# Editing a minibinder against a DUF1027 protein

The starting design is a 64-residue, three-helix minibinder set against a DUF1027 domain-containing protein from the Terrabacteria group. Every structure and outcome here is predicted, not measured.

Target sequence: MEQNNLVFEVDGTIYELVYNFKDAFQKETFEEKLVDVLKNKPYIVGDISHEKLRLTGFILTKDNNNPKNINNLEDYILEYCNFGAPFFVVKKRNS

Starting binder: MSRLERLLRRLLESGSEDEQDLIDLAKMFIVVRKAAGAISEEEAERNYEEAKRRIREYFERRRQ

Predicted starting complex, target first:
């Protein structure tokens, strides 16, 4: 599983683009939608519907019943996004 | 049930007829688990090969 992840900065915070399905990620639109509450999330998932980006915050937790657990991302994608829609996953890095 | 088996069930139960799209989605979920530290790189590679094999077998059997 070879991947050259993009690492970038927004307002002093370092993010890593972990996955980019169908080239969904554009830094400019990510910055436009990145509100302060999302900056507290260790993972941010973006999905594109009707050419609009939606950002959703995720965490890693041992609670497998938490719908915002990144380990349950398939549930979110398959239930709340159009199948095949572009999406991306970024990880907040603590540098 | 293992996390890999649960993932495969969700993907195959999605109703998609696009084998390659399912393989691509399986890769994404496995890569995300690796990045989150839930599985090692070796485990991610093993899981991806198994996911590809299971998805390909599923569609091959249905095509007859």
């Amino acid at each position: 599983m070879e991947q050259n992840n993009l690492v970038f900065e927004v307002d002093g915070t370092i993010y890593e683009l972990v996955y980019n399905f169908k080239d969904a990620f554009q830094k400019e639109t990510f910055e436009e939608k990145l509100v302060d509450v999302l900056k507290n999330k260790p993972y941010i998932v973006g999905d594109i519907s009707h050419e609009k980006l939606r950002l959703t915050g995720f965490i890693l937790t041992k609670d497998n019943n938490n719908p915002k657990n990144i380990n349950n991302l398939e549930d979110y994608i398959l239930e709340y996004c159009n199948f095949g829609a572009p999406f991306f996953v970024v990880k907040k890095r603590n540098s | 049930m293992s996390r890999l088996e649960r993932l495969l069930r969700r993907l195959l139960e999605s109703g998609s007829e696009d084998e390659q799209d399912l393989i691509d989605l399986a890769k994404m979920f496995i890569v995300v688990r690796k990045a989150a530290g839930a599985i090692s790189e070796e485990e991610a590679e093993r899981n991806y090969e198994e996911a590809k094999r299971r998805i390909r077998e599923y569609f091959e059997r249905r095509r007859q």

Helix 2 supplies most of the interface, laying binder Leu25, Met28, Phe29 and Val32 across a hydrophobic surface that includes target Tyr19, Phe21, Leu73, Phe83 and Phe87. Helix 1 brings arginines to the target's acidic Glu74 and Asp75, while helix 3 rests against target Met1.

Each round edits the baseline, meaning the best binder design so far.

## Round 1

Q: Is p.Ser14Thr a favourable change for binding the target?

A: Neutral, as predicted, so the baseline stays. In helix 1, serine lies against target Phe83, whereas threonine meets target Leu78. Binder Leu22 also loses Phe83, so the new contact may merely offset the old ones.

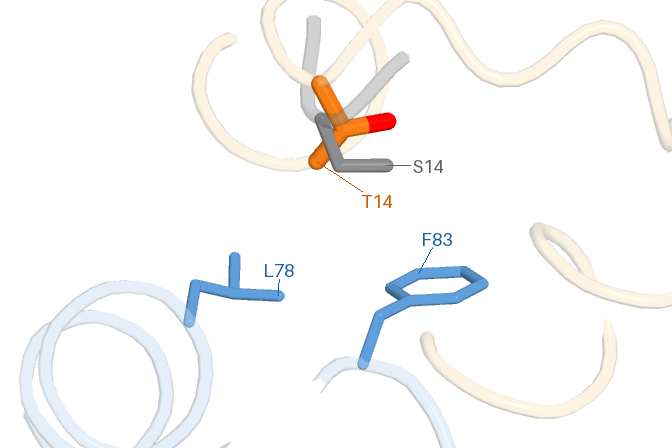
The p.Ser14Thr edit beside target Leu78 and Phe83, with the old side chain gray, the new one orange and target residues blue. These views use one predicted model apiece and draw its polar contacts as dashes; the description keeps to bonds found in a majority of the models.

## Round 2

Q: Up, down or flat: binding after p.Val31Ser?

A: Flat in the model, and valine stays. This helix 2 valine touches target Met1 and Tyr19, while the smaller, polar serine finds no lasting partner. That packing appears dispensable here.

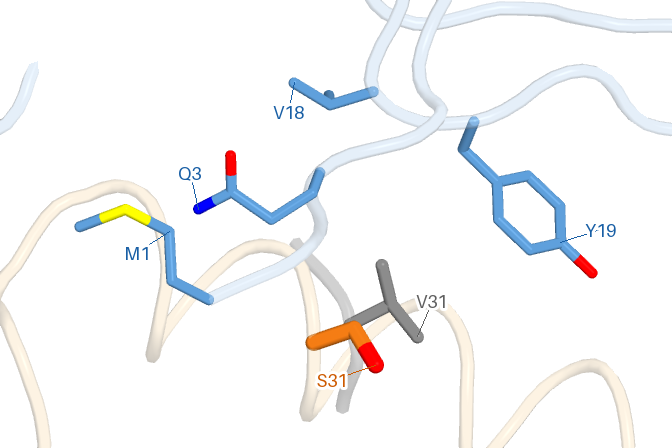
The p.Val31Ser edit with target Met1, Gln3, Val18 and Tyr19.

## Round 3

Q: Is p.Asp21Lys harmful or helpful?

A: Neither, by prediction, and it is not kept. Aspartate in helix 2 only grazes target Lys22 and Phe83. The longer lysine settles against Phe83, but binder Leu25 loses target Phe21 and Phe87, perhaps cancelling the gain.

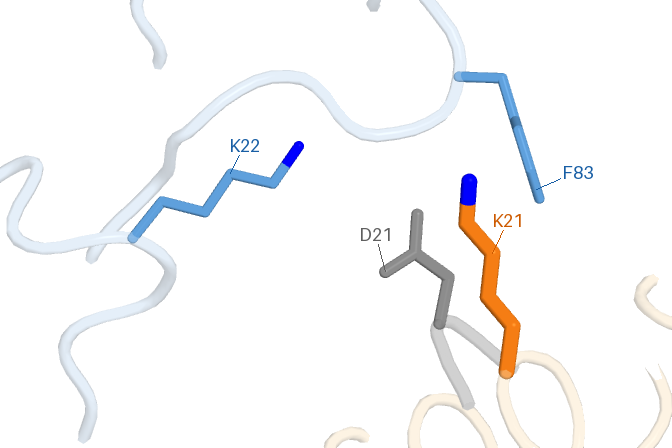
The p.Asp21Lys edit near target Lys22 and Phe83.

## Round 4

Q: With p.Glu45Trp, is binding tightened or loosened?

A: Neither, as modelled, so glutamate remains. It leans on target Met1 from helix 3, and tryptophan, for all its bulk, only brushes that residue.

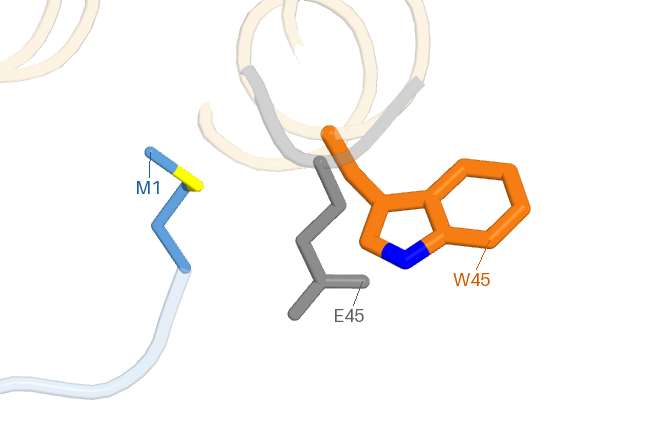
The p.Glu45Trp edit beside target Met1.

## Round 5

Q: Would passing over p.Leu25Asp + p.Lys27Arg mean missing a better binder?

A: No, predicted binding is about the same, and the baseline holds. In helix 2, Asp25 gives up leucine's packing against target Phe21, Phe83 and Phe87, and Arg27 loses lysine's contact with target Met1. New contacts elsewhere, including binder Met28 with target Phe21, may compensate.

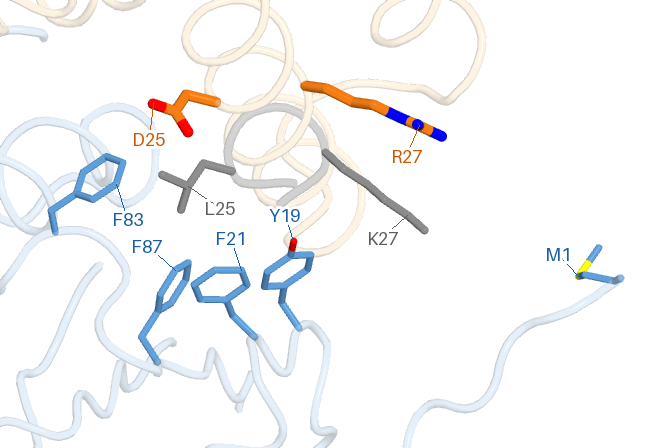
The p.Leu25Asp + p.Lys27Arg edits with target Met1, Phe21, Phe83 and Phe87.

## Round 6

Q: Could you say whether p.Arg3Asp favours binding?

A: The prediction is neutral, and arginine stays. From helix 1, it touches target Asn71 and hydrogen-bonds to its backbone. Aspartate holds no stable contact, and binder Arg6 loses its salt bridge to target Asp75, suggesting that these polar links contribute little.

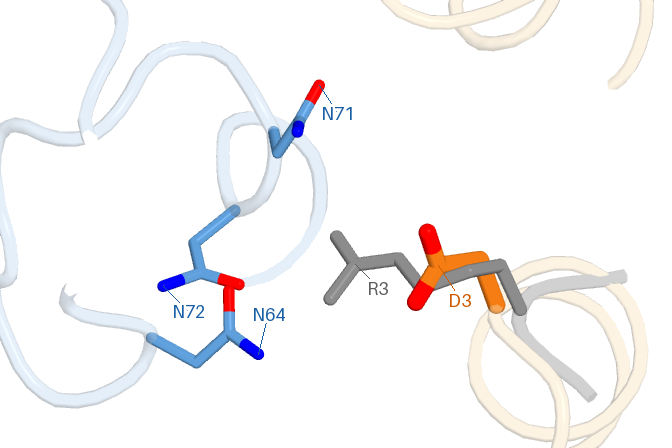
The p.Arg3Asp edit near target Asn64, Asn71 and Asn72.

## Round 7

Q: After p.Leu25Tyr, is binding up, down or flat?

A: Up, by prediction, and Tyr25 enters the baseline. Tyrosine keeps leucine's contacts with target Phe21, Phe83 and Phe87, reaches target Ile77 and Leu78, and hydrogen-bonds to the backbone of target Gly84. Its ring probably fills this hydrophobic patch more fully, with a polar partner available for the hydroxyl.

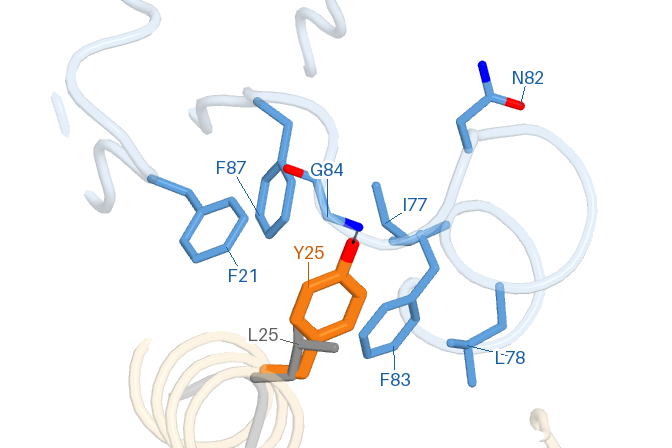
The p.Leu25Tyr edit among target Phe21, Ile77, Leu78, Phe83, Gly84 and Phe87.

## Round 8

Q: Does p.Ala36Gly harm or help?

A: It helps in the model, and Gly36 is carried forward. Alanine, late in helix 2, presses on target Tyr43, while glycine only skims target Tyr43 and Leu60. Removing the methyl may let the binder settle differently, since binder Arg10 gains target Leu78 and binder Met28 gains target Ile77.

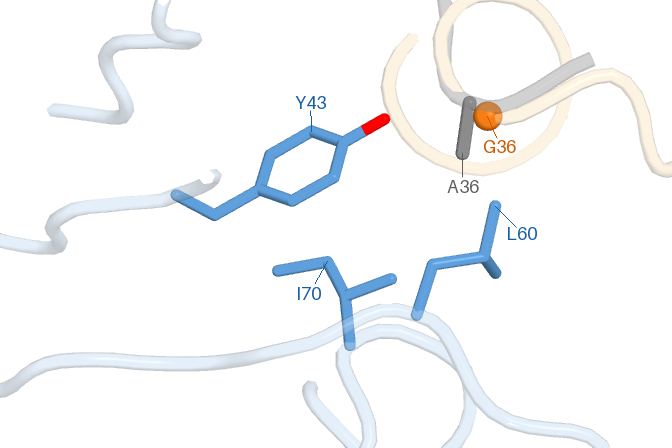
The p.Ala36Gly edit with target Tyr43, Leu60 and Ile70.

## Round 9

Q: Does p.Met28Pro tighten or loosen binding?

A: It loosens predicted binding, so the baseline stands. Methionine, midway along helix 2, contacts target Tyr19, Leu73, Ile77 and Phe87. Proline keeps only Tyr19 and Phe87, and binder Asp24 loses its backbone hydrogen bond to Tyr19. In this setting, proline's short reach and missing amide hydrogen may be costly.

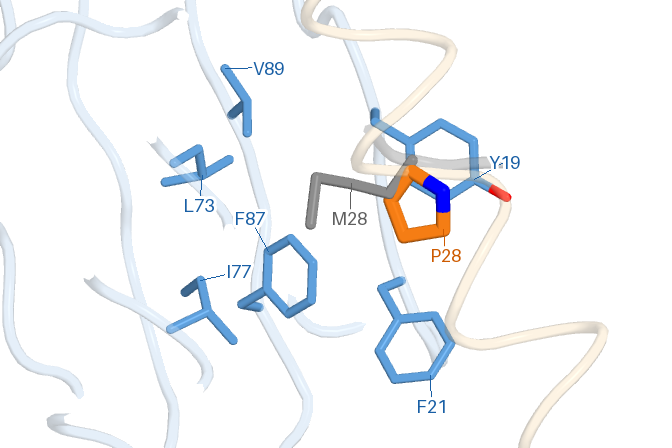
The p.Met28Pro edit among target Tyr19, Leu73, Ile77 and Phe87.

## Round 10

Q: Would skipping p.Gly36Trp + p.Ala44Val mean missing a better binder?

A: No, computed binding declines, and both are dropped. Unlike glycine, Trp36 spreads over target Tyr43, Leu60, Ile70, Asn71 and Leu73, hydrogen-bonding to Asn71. Val44 in helix 3 loses alanine's faint touch on target Met1. Binder Asp21 and Asp24 also lose contacts, so added bulk may shift helix 2, though neither edit can be blamed alone.

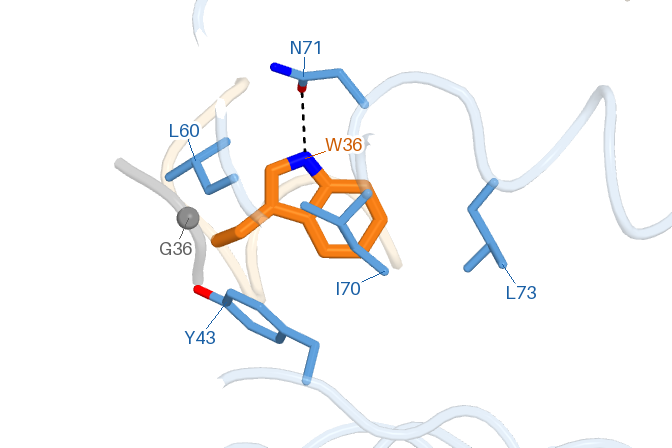
The p.Gly36Trp edit with target Tyr43, Leu60, Ile70, Asn71 and Leu73.

## Round 11

Q: Is p.Leu11Met favourable for binding?

A: No, it is predicted to be strongly unfavourable, and leucine stays. Either side chain in helix 1 scarcely reaches target Leu78. Binder Asp21 loses target Phe21 and binder Met28 loses target Ile77, but the contacts do not explain so large a fall.

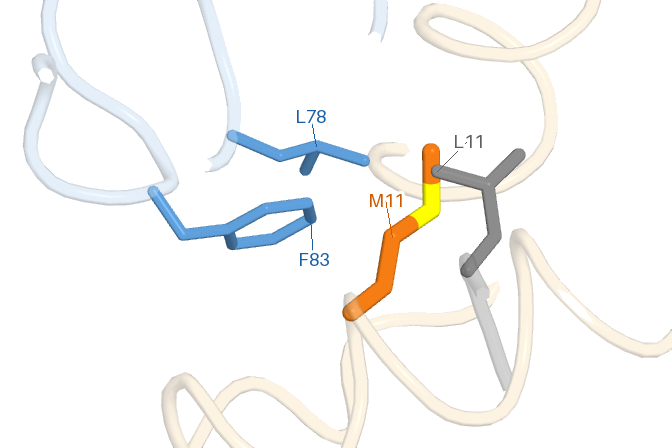
The p.Leu11Met edit near target Leu78 and Phe83.

## Round 12

Q: Up, down or flat: binding after p.Arg10Lys?

A: Down, as computed, so arginine remains. From helix 1, it forms salt bridges with target Asp75 and Glu79 and lies against target Leu78. Lysine retains only the Asp75 bridge, suggesting that arginine's broad guanidinium group offers more than charge alone.

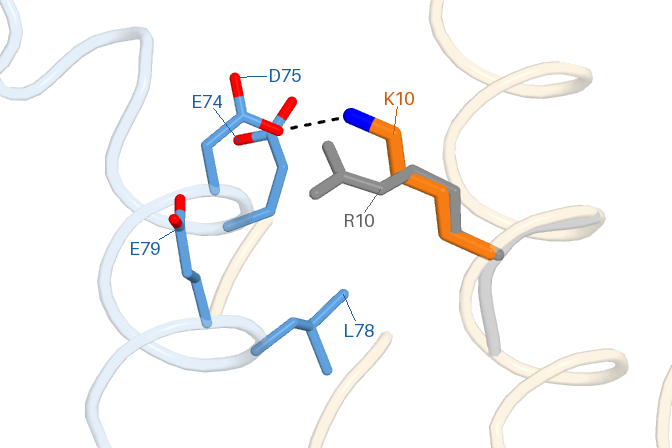
The p.Arg10Lys edit with target Asp75, Leu78 and Glu79.

## Round 13

Q: Is p.Ala35Ser harmful or helpful?

A: Helpful, by prediction, and Ser35 joins the baseline. Like alanine, this helix 2 serine touches target Val18 and makes a backbone hydrogen bond to target Lys91. Its hydroxyl adds a hydrogen bond to target Tyr43, the likely source of the gain.

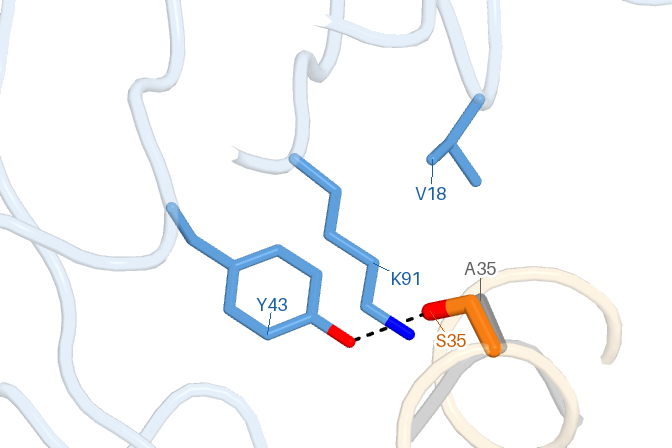
The p.Ala35Ser edit beside target Val18, Tyr43 and Lys91.

## Round 14

Q: With p.Ser35Lys, is binding tightened or loosened?

A: Greatly loosened in the model, so serine stays. Lysine keeps target Val18 and gains a salt bridge to target Glu16, but forfeits the hydrogen bonds to target Tyr43 and Lys91. Binder Gly36 loses its backbone bond to Tyr43 too. The charge pair seems a poor substitute for that network.

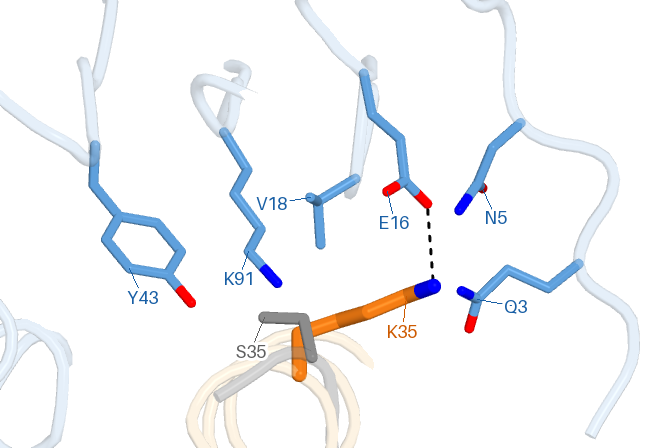
The p.Ser35Lys edit with target Glu16, Val18, Tyr43 and Lys91.

## Round 15

Q: Would leaving out p.Leu22Ala mean missing a better binder?

A: No, predicted binding declines, and leucine is retained. It rests on target Phe83 from helix 2, whereas alanine hardly reaches the ring. Binder Leu11 picks up Phe83, apparently without making up the loss.

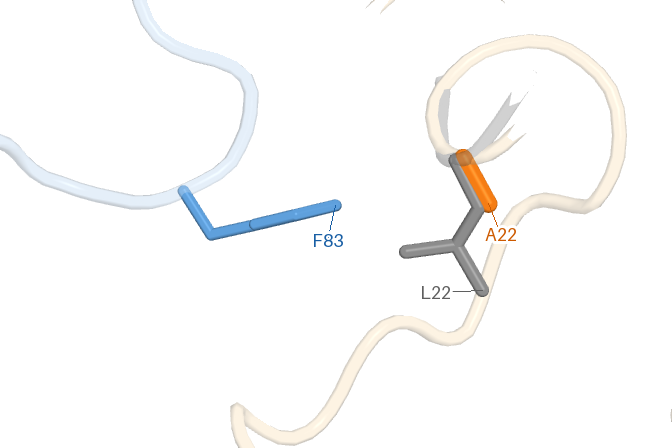
The p.Leu22Ala edit beside target Phe83.

## Round 16

Q: Is p.Met28Pro + p.Arg33Trp a favourable change?

A: Yes, the prediction is favourable, and both enter the baseline. Pro28 keeps target Tyr19 and Phe87 and trades target Leu73 and Ile77 for Phe21. Further along helix 2, Arg33 only grazes target Asn71, while Trp33 lies against target Glu74 and hydrogen-bonds to it. Binder Phe29 also gains target Phe87. Since proline alone fares worse in round 9, the pair may work together, although Ser35 has also arrived since then.

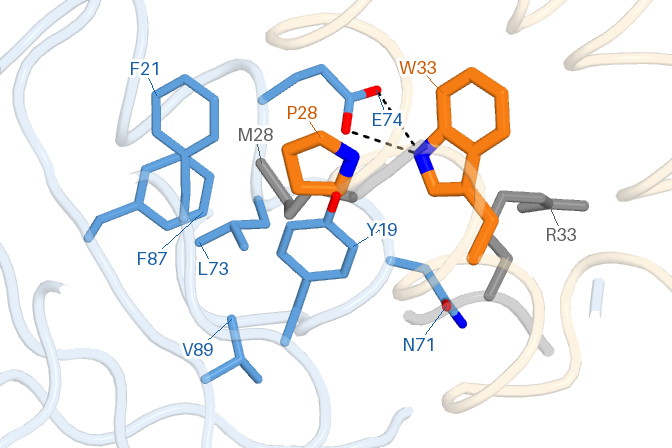
The p.Met28Pro + p.Arg33Trp edits with target Tyr19, Phe21, Asn71, Glu74 and Phe87.

## Round 17

Q: After p.Arg10His + p.Ala44Leu, is binding up, down or flat?

A: Far down, by prediction, and neither is kept. In the baseline, binder Arg10 engages target Asp75 and Leu78, and binder Ala44 brushes target Met1. The edited binder cannot be placed reliably, so its contacts are unknown. Shorter, mostly uncharged histidine could forfeit the Asp75 salt bridge, but the two edits are not separated.

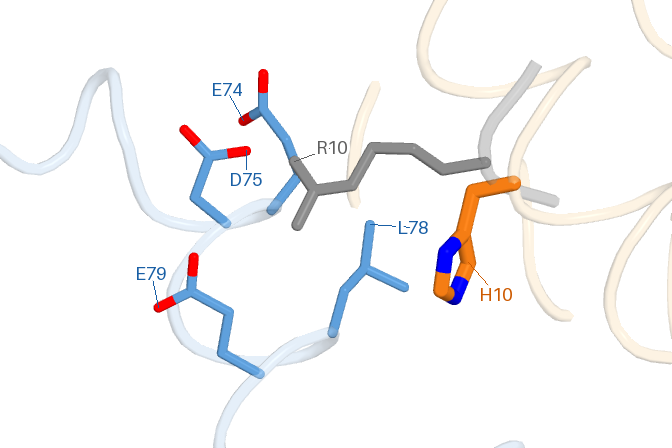
The p.Arg10His edit near target Glu74, Asp75, Leu78 and Glu79.

## Round 18

Q: Does p.Pro28Met harm or help?

A: It harms predicted binding severely, so proline stays. Methionine regains target Leu73 but gives up target Phe21, while binder Phe29 loses target Phe87 and binder Val31 loses target Tyr19. With Trp33 still present, this suggests that tryptophan alone does not account for round 16, and that the preference at position 28 depends on its neighbours.

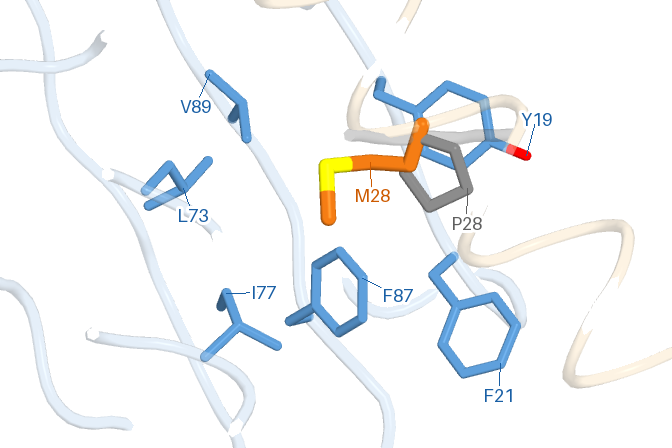
The p.Pro28Met edit among target Tyr19, Phe21, Leu73 and Phe87.

## What this target wants from a binder

The best design comes from round 16 and is predicted to bind far better than the start. It carries p.Leu25Tyr + p.Met28Pro + p.Arg33Trp + p.Ala35Ser + p.Ala36Gly.

Final binder: MSRLERLLRRLLESGSEDEQDLIDYAKPFIVVWKSGGAISEEEAERNYEEAKRRIREYFERRRQ

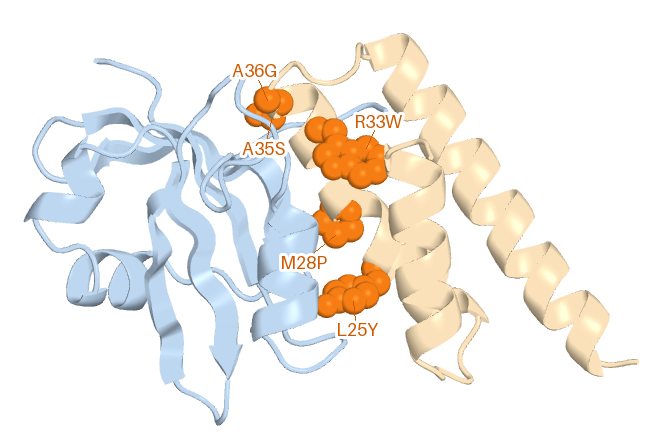
The whole final complex, with the target pale blue, the binder pale orange and side chains that differ from the start as orange spheres.

The predictions favour a hydrophobic face on helix 2, with binder Leu22 against target Phe83, and binder Phe29 and Val32 over target Leu73. Position 25 does best with tyrosine, which combines aromatic packing with a hydrogen bond to the target backbone. Proline at 28 is favoured alongside Trp33, which engages target Glu74. Near target Tyr43, the preference is for small residues: a hydrogen-bonding serine at 35 and glycine at 36. On helix 1, it is for Arg10 facing target Asp75, with Leu11 beside it.

The same predictions argue against lysine at binder positions 10 or 35, methionine at 11, alanine at 22, and splitting Pro28 from Trp33. Histidine at 10 and tryptophan at 36 are also suspect, though each appears only together with a larger residue at 44.